User: The target is a YopX protein domain-containing protein from the Parcubacteria group.

Target sequence: MSSMIYEDQEKNRTFILVWDGINFTGKPIDLLVEANGQRNLVGKINSKEELEQGREFDYQGQKIFVQHKKVFLFIKELFLSVDGTKISGRSL

Starting nanobody, numbered sequentially: QVQLVESGGGVVQTGDSLMLSCTVSGHISDNMIMGWFRQTPRKQREFVAAIFRSSGTTIYGNSVKGRFTVSRDNAKNMVYLRMNSLKPEDTAVYFCAVIVYIPFPWGLILANQYWGQGTQVTVSS

The predicted pose of the binder on its target:
């Protein structure tokens, strides 16, 4: 399993995108949130097209936007924002 | 972190050859694509050439294919750009770049990117 971590320090929580790093079968990507020792599923991204167009999730009245944004050639960024404010990701 | 230092830029004449070098230092990983971009007078950064550190696989932009050659020396952590048959249109600031990636079901995911300061190449008519 591979993941990208997005620390939202303002609200003391961490968003986590989780996927199977060696599986090219198009399995869903899980968006999780971890706060106060609890980990909850925010939603799933079920296809390449969904991720490329961008997916918006509602979480506790906030808009969480996730998109696979092109950087160059075939390299893309897993972009995440909360109510329009980008949170920088890092891999573990 | 990764540091990049370019060298070899300058002023040359149409038809000349020039070689750019880039020293890559710091945390070096197998999941790196090393390469060259340039910023043209239109201010849009253009992909020039890249090489996978591990496999040696190369990729070229259409405007330079057949004229430019990218190569690397992993023992010295160097990446090179040999530019032949230079034209005034090749005038630009050339940036060395390193892309660290993670395998992903639908391609490669950017983990980090690093950029050099750029070196000026000017091709006179």
């Amino acid at each position: 399993m591979s993941s990208m971590i997005y620390e939202d320090q303002e609200k003391n929580r961490t968003f986590i995108l989780v996927w199977d790093g060696i599986n090219f079968t198009g399995k869903p990507i899980d968006l999780l949130v971890e706060a106060n020792g609890q980990r909850n599923l925010v939603g799933k991204i079920n296809s390449k097209e969904e991720l490329e167009q961008g997916r918006e999730f509602d979480y506790q009245g906030q808009k969480i936007f996730v998109q696979h944004k092109k950087v160059f050639l075939f390299i893309k960024e897993l972009f995440l924002s909360v109510d329009g404010t980008k949170i920088s990701g890092r891999s573990l | 972190q990764v540091q990049l230092v370019e060298s070899g830029g300058g002023v040359v004449q149409t038809g000349d050859s020039l070689m750019l070098s880039c020293t890559v230092s710091g945390h070096i990983s197998d999941n790196m694509i090393m390469g060259w971009f340039r910023q043209t007078p239109r201010k849009q950064r253009e992909f020039v050439a890249a090489i996978f550190r591990s496999s040696g696989t190369t990729i070229y932009g259409n405007s330079v294919k057949g004229r430019f050659t990218v190569s690397r020396d992993n023992a010295k952590n160097m990446v090179y750009l040999r530019m032949n048959s230079l034209k005034p249109e090749d005038t630009a600031v050339y940036f060395c770049a390193v892309i660290v990636y993670i395998p992903f079901p639908w391609g490669l995911i950017l983990a980090n990117q690093y950029w050099g300061q750029g070196t000026q190449v000017t091709v006179s008519s």

Expert: Every structure and binding effect described here is a computational prediction, not a measurement.

User: What do Y101F and L108F do in the binder's CDR3?

Expert: The starting design has no reliable placement on the target, so neither old residue has known contacts. Predicted affinity stays about level. The variant's placement is just as uncertain, and the starting design remains the template.

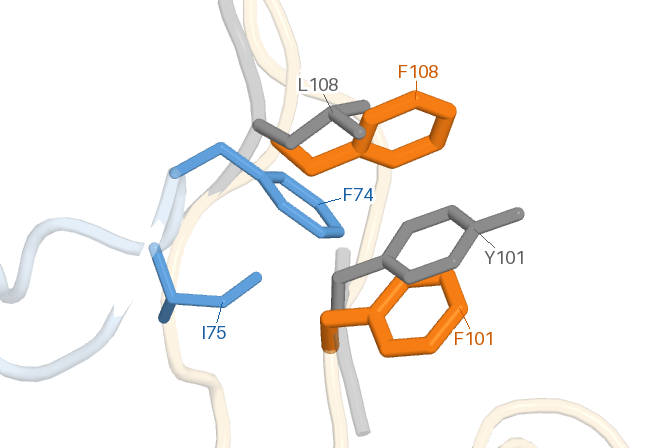
Y101F and L108F with target Phe74 and Ile75; close-ups show old side chains in gray, new ones in orange and target residues in blue. Here and below, any dashes link polar atoms that lie close in one sampled model; the description keeps to bonds found in a majority of the models.

User: What about I99L with L108V, also in CDR3?

Expert: Again the old contacts are unknown. Predicted affinity hardly moves, so the template stays. Leu99 does rest against target Phe72, while Val108 only grazes target His68, Phe74, Ile75 and Lys76.

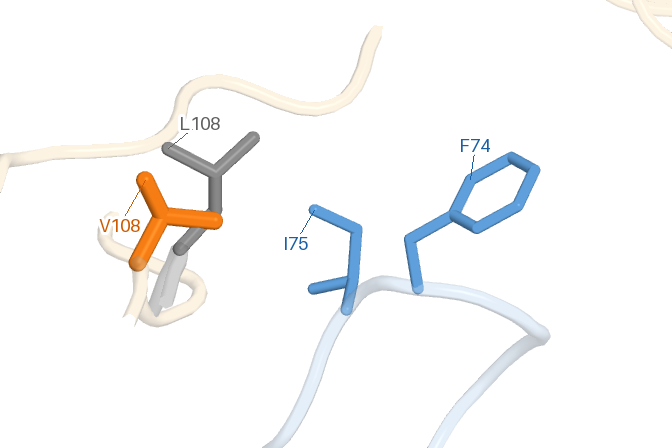
L108V with target Phe74 and Ile75.

User: And I99S with F104L?

Expert: Neither old residue has an assigned partner. The pair is predicted to destabilize the complex. With no dependable binding mode before or after, contacts cannot explain why.

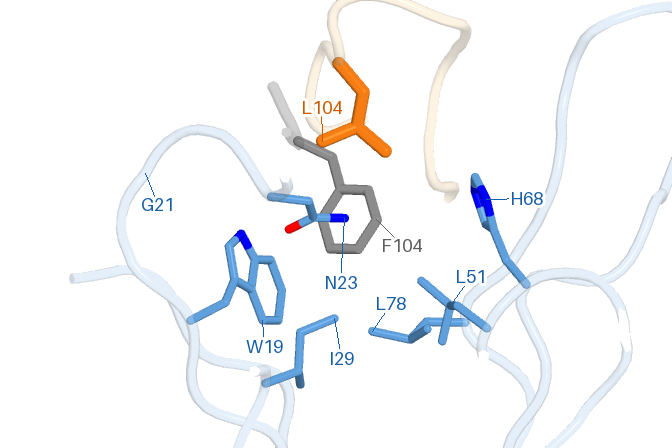
F104L with target residues including Trp19, Ile29, Leu51, His68 and Leu78.

User: How do P105A and L110P fare?

Expert: Both old CDR3 residues lack defined contacts. Predicted affinity decreases, and the placement stays unresolved. Moving a proline could change which shapes the loop can adopt.

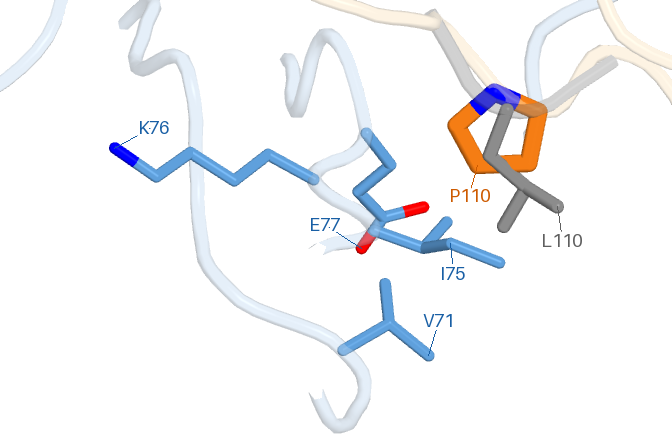
L110P with target Val71, Ile75, Lys76 and Glu77.

User: What happens with I102V and A111P?

Expert: What Ile102 and Ala111 touch is likewise unknown. This variant lowers predicted affinity and gives no trustworthy structure to show which mutation matters.

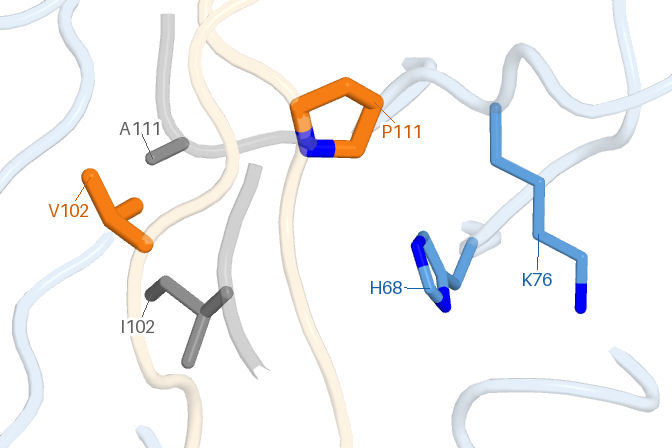
I102V and A111P with target His68 and Lys76, the old binder overlaid on the new pose.

User: What about I59Y in CDR2, together with A111L?

Expert: Neither old residue has established contacts. Predicted affinity increases, and this variant becomes the template. The binder now has a defined position, with Tyr59 against target Phe74 and Leu111 against target Met4 and Ser91. Both larger side chains plausibly bury more nonpolar surface, though their contributions cannot be separated.

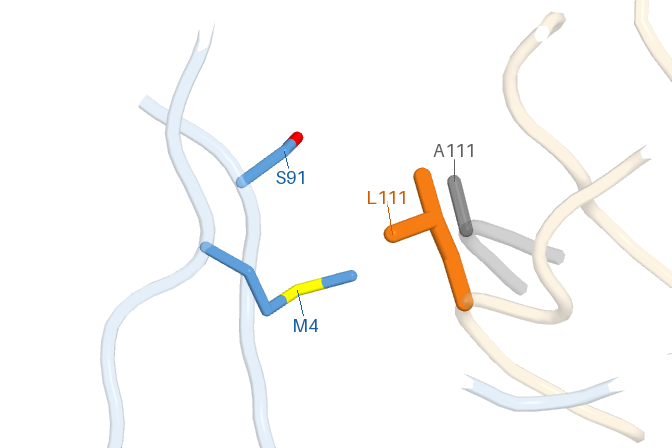
A111L with target Met4 and Ser91.

User: In that template, binder Ile99 leans on target Phe72. What does I99R do?

Expert: It is predicted to destabilize the complex severely. The binder loses its defined position, probably because a long, charged side chain suits this hydrophobic contact poorly.

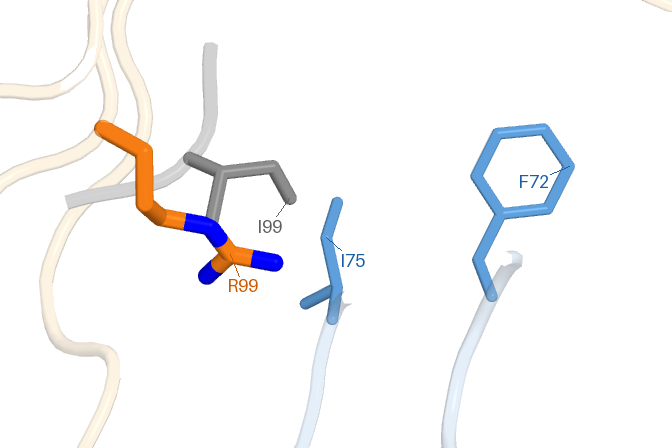
I99R with target Phe72 and Ile75.

User: And I109V with L110P?

Expert: Ile109 contacts target Trp19 and Leu78. Leu110 lies against target Val71, Ile75 and Glu77 and shares a backbone hydrogen bond with Lys76. Predicted affinity drops sharply, leaving no reliable placement. Proline lacks an amide hydrogen and restricts the backbone, so it may disrupt that pairing, although Val109 could contribute.

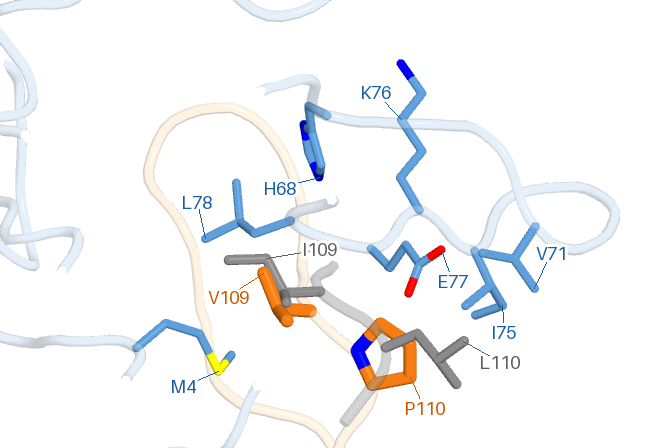
I109V and L110P with target residues including Val71, Ile75, Lys76 and Leu78.

User: What about I99L with W106F?

Expert: Ile99 touches target Phe72, and Trp106 meets target Ile29, Ser47, Lys48 and Leu51. Predicted affinity is essentially unchanged, so the template stays. Leu99 adds target Ile75, and Phe106 keeps the tryptophan's partners while adding Phe24. Binder Pro103 and Phe104 also reach target Ile22 and Leu78, respectively. Both swaps preserve hydrophobic character, which may explain the tolerance.

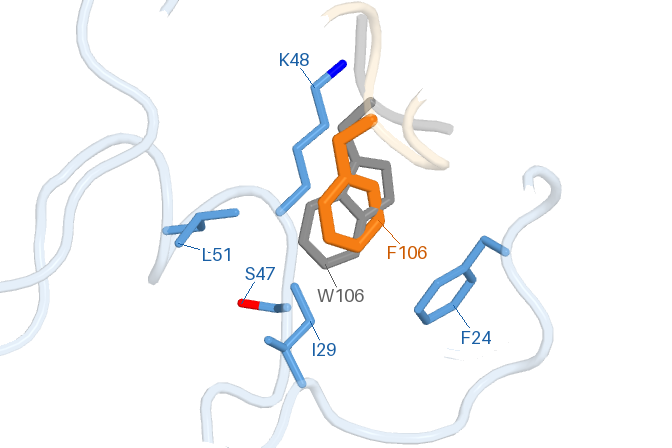
W106F with target Phe24, Ile29, Ser47, Lys48 and Leu51.

User: What does I109A do alone?

Expert: Ile109 sits against target Trp19 and Leu78. Predicted affinity increases greatly, and the mutation joins the template. Ala109 touches target Glu77 and Leu78, binder Phe104 gains Leu78, and binder Trp106 gains Ile45 and Asn46. The smaller side chain probably lets the rest of the loop settle closer to the target.

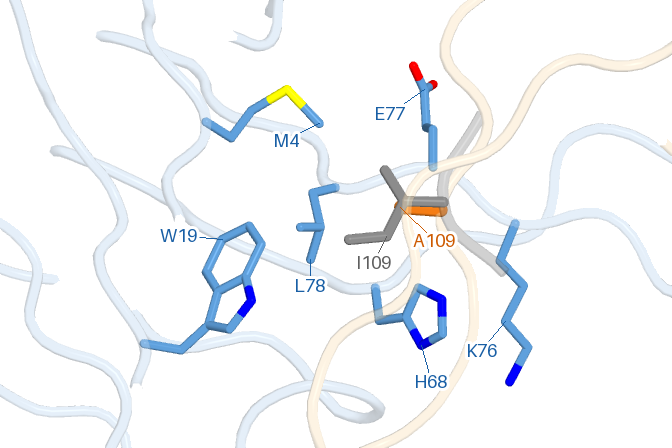
I109A with target residues including Trp19, Glu77 and Leu78.

User: From there, what about A109V with L111Y?

Expert: Ala109 adjoins target Glu77 and Leu78, and Leu111 adjoins target Met4 and Ser91. The variant is predicted to destabilize the complex strongly, and its binding mode is unclear. Valine restores branching where alanine is favored, and tyrosine may be too bulky beside Met4.

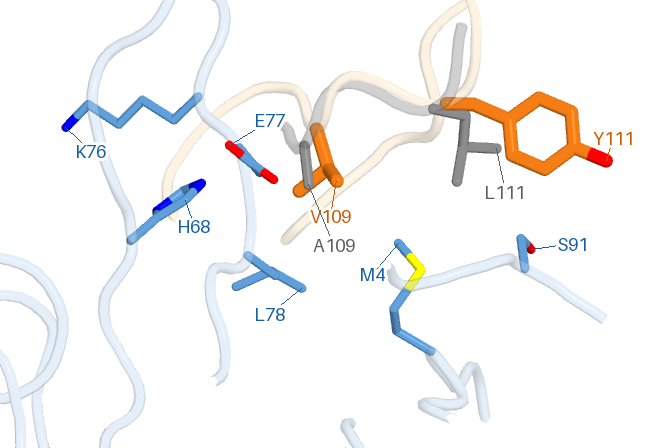
A109V and L111Y with target residues including Met4, Glu77, Leu78 and Ser91.

User: And L108Y with L111F?

Expert: Leu108 makes a backbone hydrogen bond to target His68, while Leu111 contacts Met4 and Ser91. There is a large decrease in predicted affinity. Tyr108 keeps the bond, but Phe111 loses Met4 and binder Ile99 loses target Phe72. New contacts from binder Phe47, Pro103 and Pro105 apparently fail to compensate. The added rings may shift the loop's fit.

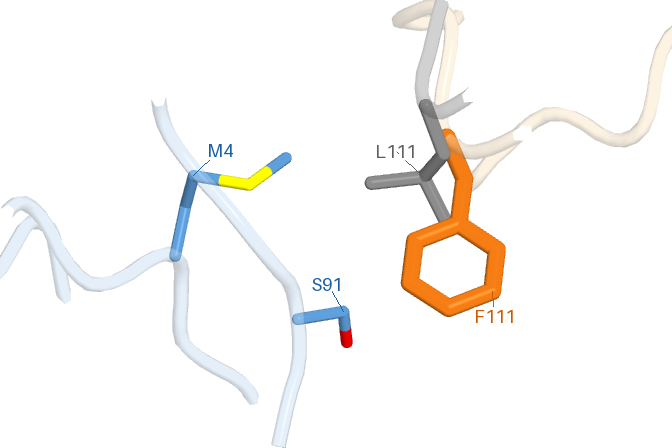
L111F with target Met4 and Ser91.

User: How do I102T and P105W fare?

Expert: Both old residues touch target Trp19, and Pro105 also touches Phe24. Predicted affinity falls steeply, with no settled placement. Threonine brings polarity to an aromatic surface, and tryptophan replaces a compact, rigid residue with a bulky one. Either could be responsible.

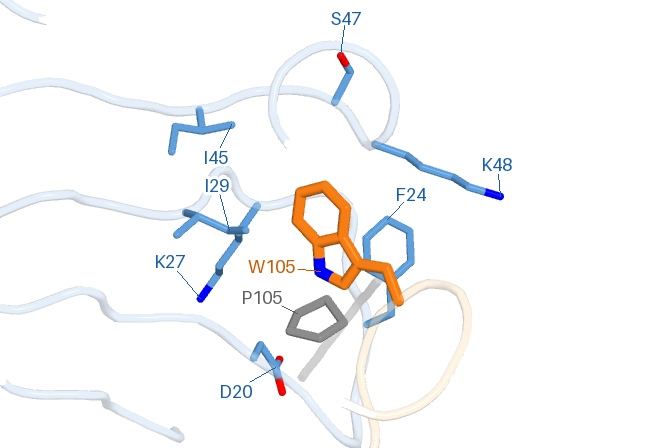
P105W with target residues including Phe24, Ile29 and Lys48.

User: What about I33M in CDR1, with G107A?

Expert: Ile33 only brushes target Phe74 and Ile75, and Gly107 is at the edge of contact with His68. The pair is predicted to destabilize the complex greatly, leaving the binder's position uncertain. Such light contacts do not explain this; perhaps the loop needs glycine's backbone freedom.

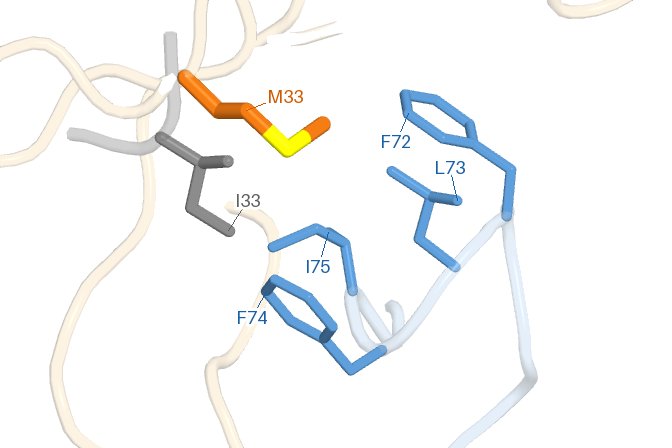
I33M with target Phe72, Leu73, Phe74 and Ile75.

User: Binder Ile99 now contacts both target Phe72 and Ile75. What does I99V do?

Expert: Predicted affinity decreases. Val99 keeps Phe72 but loses Ile75, which binder Ile33 picks up, and binder Ala109 loses target Glu77. Valine is probably a little too short to fill this hydrophobic site.

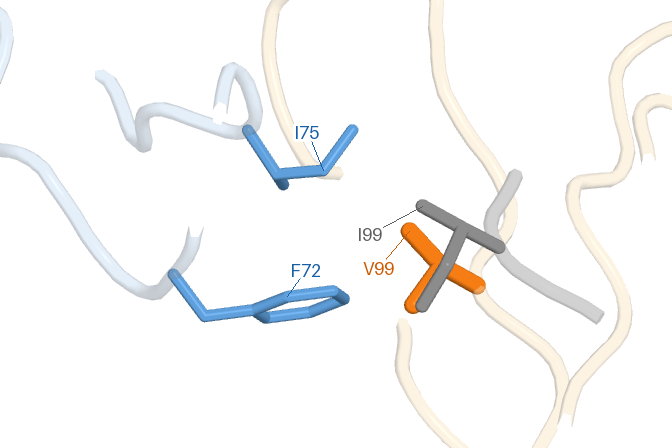
I99V with target Phe72 and Ile75.

User: And I102N with A109S?

Expert: Ile102 rests on target Trp19, and Ala109 on Glu77 and Leu78. Together the mutations cut predicted affinity heavily, and no dependable structure emerges. Both put polar groups beside hydrophobic residues, where shedding water may go unrewarded.

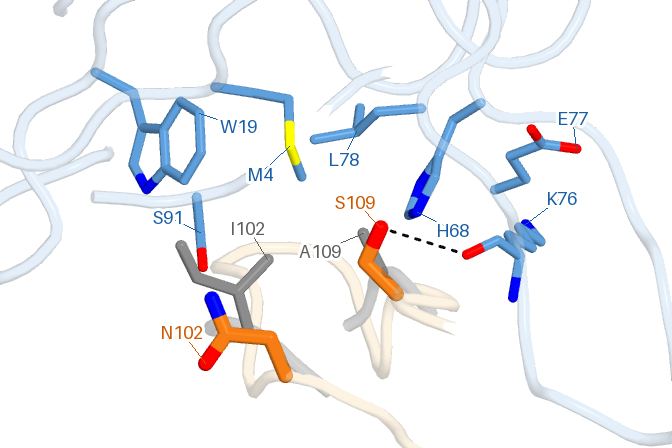
I102N and A109S with target residues including Trp19, Glu77 and Leu78.

User: What happens with L108Y and L111R?

Expert: Leu108 has its backbone bond to target His68, and Leu111 lies against Met4 and Ser91. Major destabilization of the complex is predicted, with the placement unresolved. Arginine's charge may suit Met4 poorly, but L108Y also appears in the unfavorable L111F variant and could share the blame.

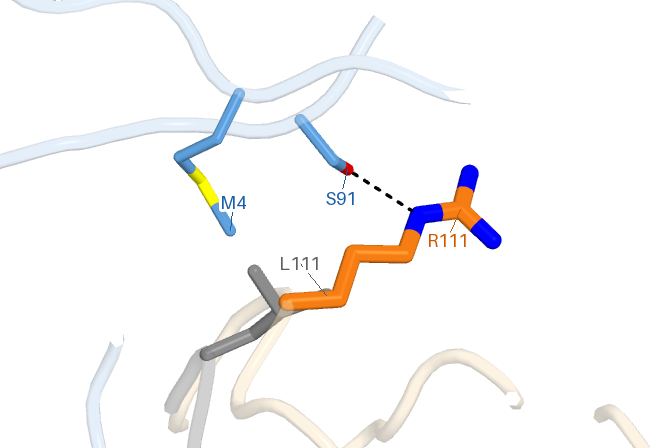
L111R with target Met4 and Ser91.

User: What about I99Q with L110I?

Expert: Ile99 meets target Phe72 and Ile75. Leu110 meets Val71, Ile75 and Glu77, with its backbone bonded to Lys76. Predicted affinity decreases sharply, and the binding mode becomes uncertain. Glutamine likely mismatches the hydrophobic site, as arginine seems to, while isoleucine's branch near the backbone could disturb the Lys76 pairing.

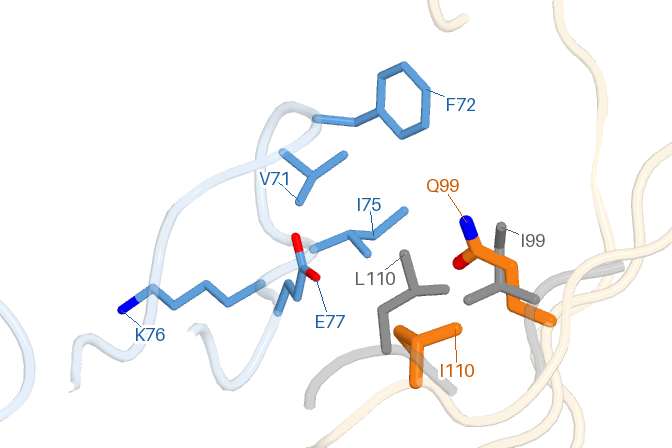
I99Q and L110I with target Val71, Phe72, Ile75, Lys76 and Glu77.

User: And F104L with L110M?

Expert: Phe104 contacts target Trp19, Ile29, Leu51, His68 and Leu78, and Leu110 has the partners just described. The pair is predicted to stabilize the complex and is carried forward. Leu104 keeps Trp19, His68 and Leu78, while Met110 keeps Val71, Ile75 and the Lys76 bond. Binder Pro103 gains a backbone hydrogen bond to Trp19, and Pro105 reaches Ile29. A smaller residue at 104 and a more flexible one at 110 may let the loop seat better, though neither is tested alone.

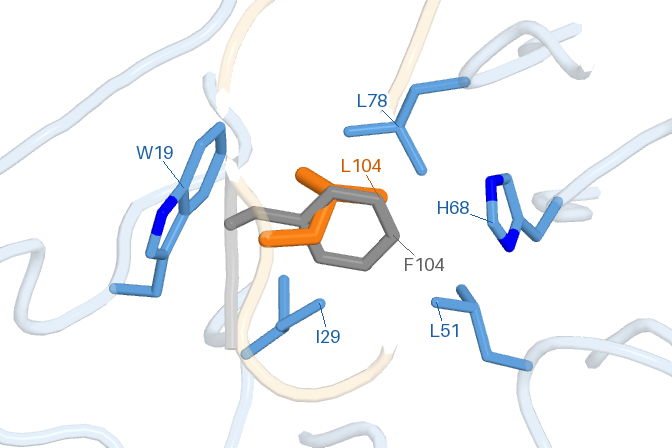
F104L with target Trp19, Ile29, Leu51, His68 and Leu78.

User: Which design is best overall?

Expert: The one combining I59Y, F104L, I109A, L110M and A111L. Its predicted affinity is far above the starting design's, although the modelled interface is only moderately confident.

Final sequence: QVQLVESGGGVVQTGDSLMLSCTVSGHISDNMIMGWFRQTPRKQREFVAAIFRSSGTTYYGNSVKGRFTVSRDNAKNMVYLRMNSLKPEDTAVYFCAVIVYIPLPWGLAMLNQYWGQGTQVTVSS

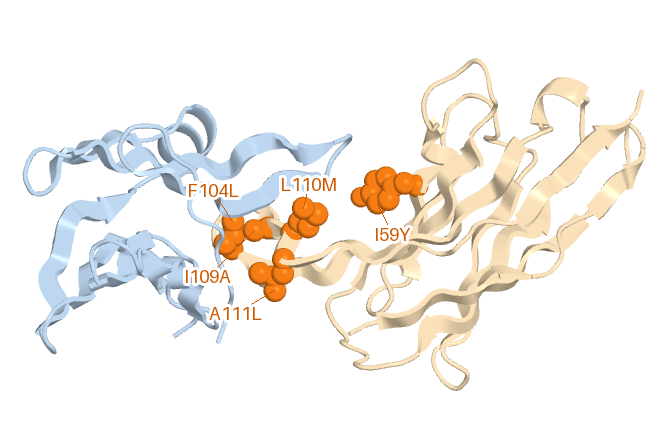
The final complex, with the target pale blue, the binder pale orange and side chains that differ from the start as orange spheres.

User: What does this target want from a binder?

Expert: The predictions favor a largely hydrophobic CDR3 held by backbone hydrogen bonds, from binder Pro103 to target Trp19, Leu108 to His68, and Met110 to Lys76.

Binder position 99 suits isoleucine, and apparently leucine, against target Phe72 and Ile75. Framework Phe37 and Phe47 cover neighboring target Leu73. Binder Ile102, Leu104 and Pro105 gather around target Trp19, and an aromatic residue at 106 covers target Ile29, Lys48 and Leu51. Alanine at 109, beside target Leu78, gives the clearest single predicted gain. Methionine or leucine fits at 110, and leucine at 111 reaches target Met4. Tyr59 is retained, but has no clear contact in the final model.

The predictions disfavor arginine or valine at 99 and a return to isoleucine at 109. Less certainly, because the evidence comes from paired mutations, they argue against polar residues at 99, 102 and 109, proline or isoleucine at 110, aromatic or charged residues at 111, and replacing Pro105 or Gly107.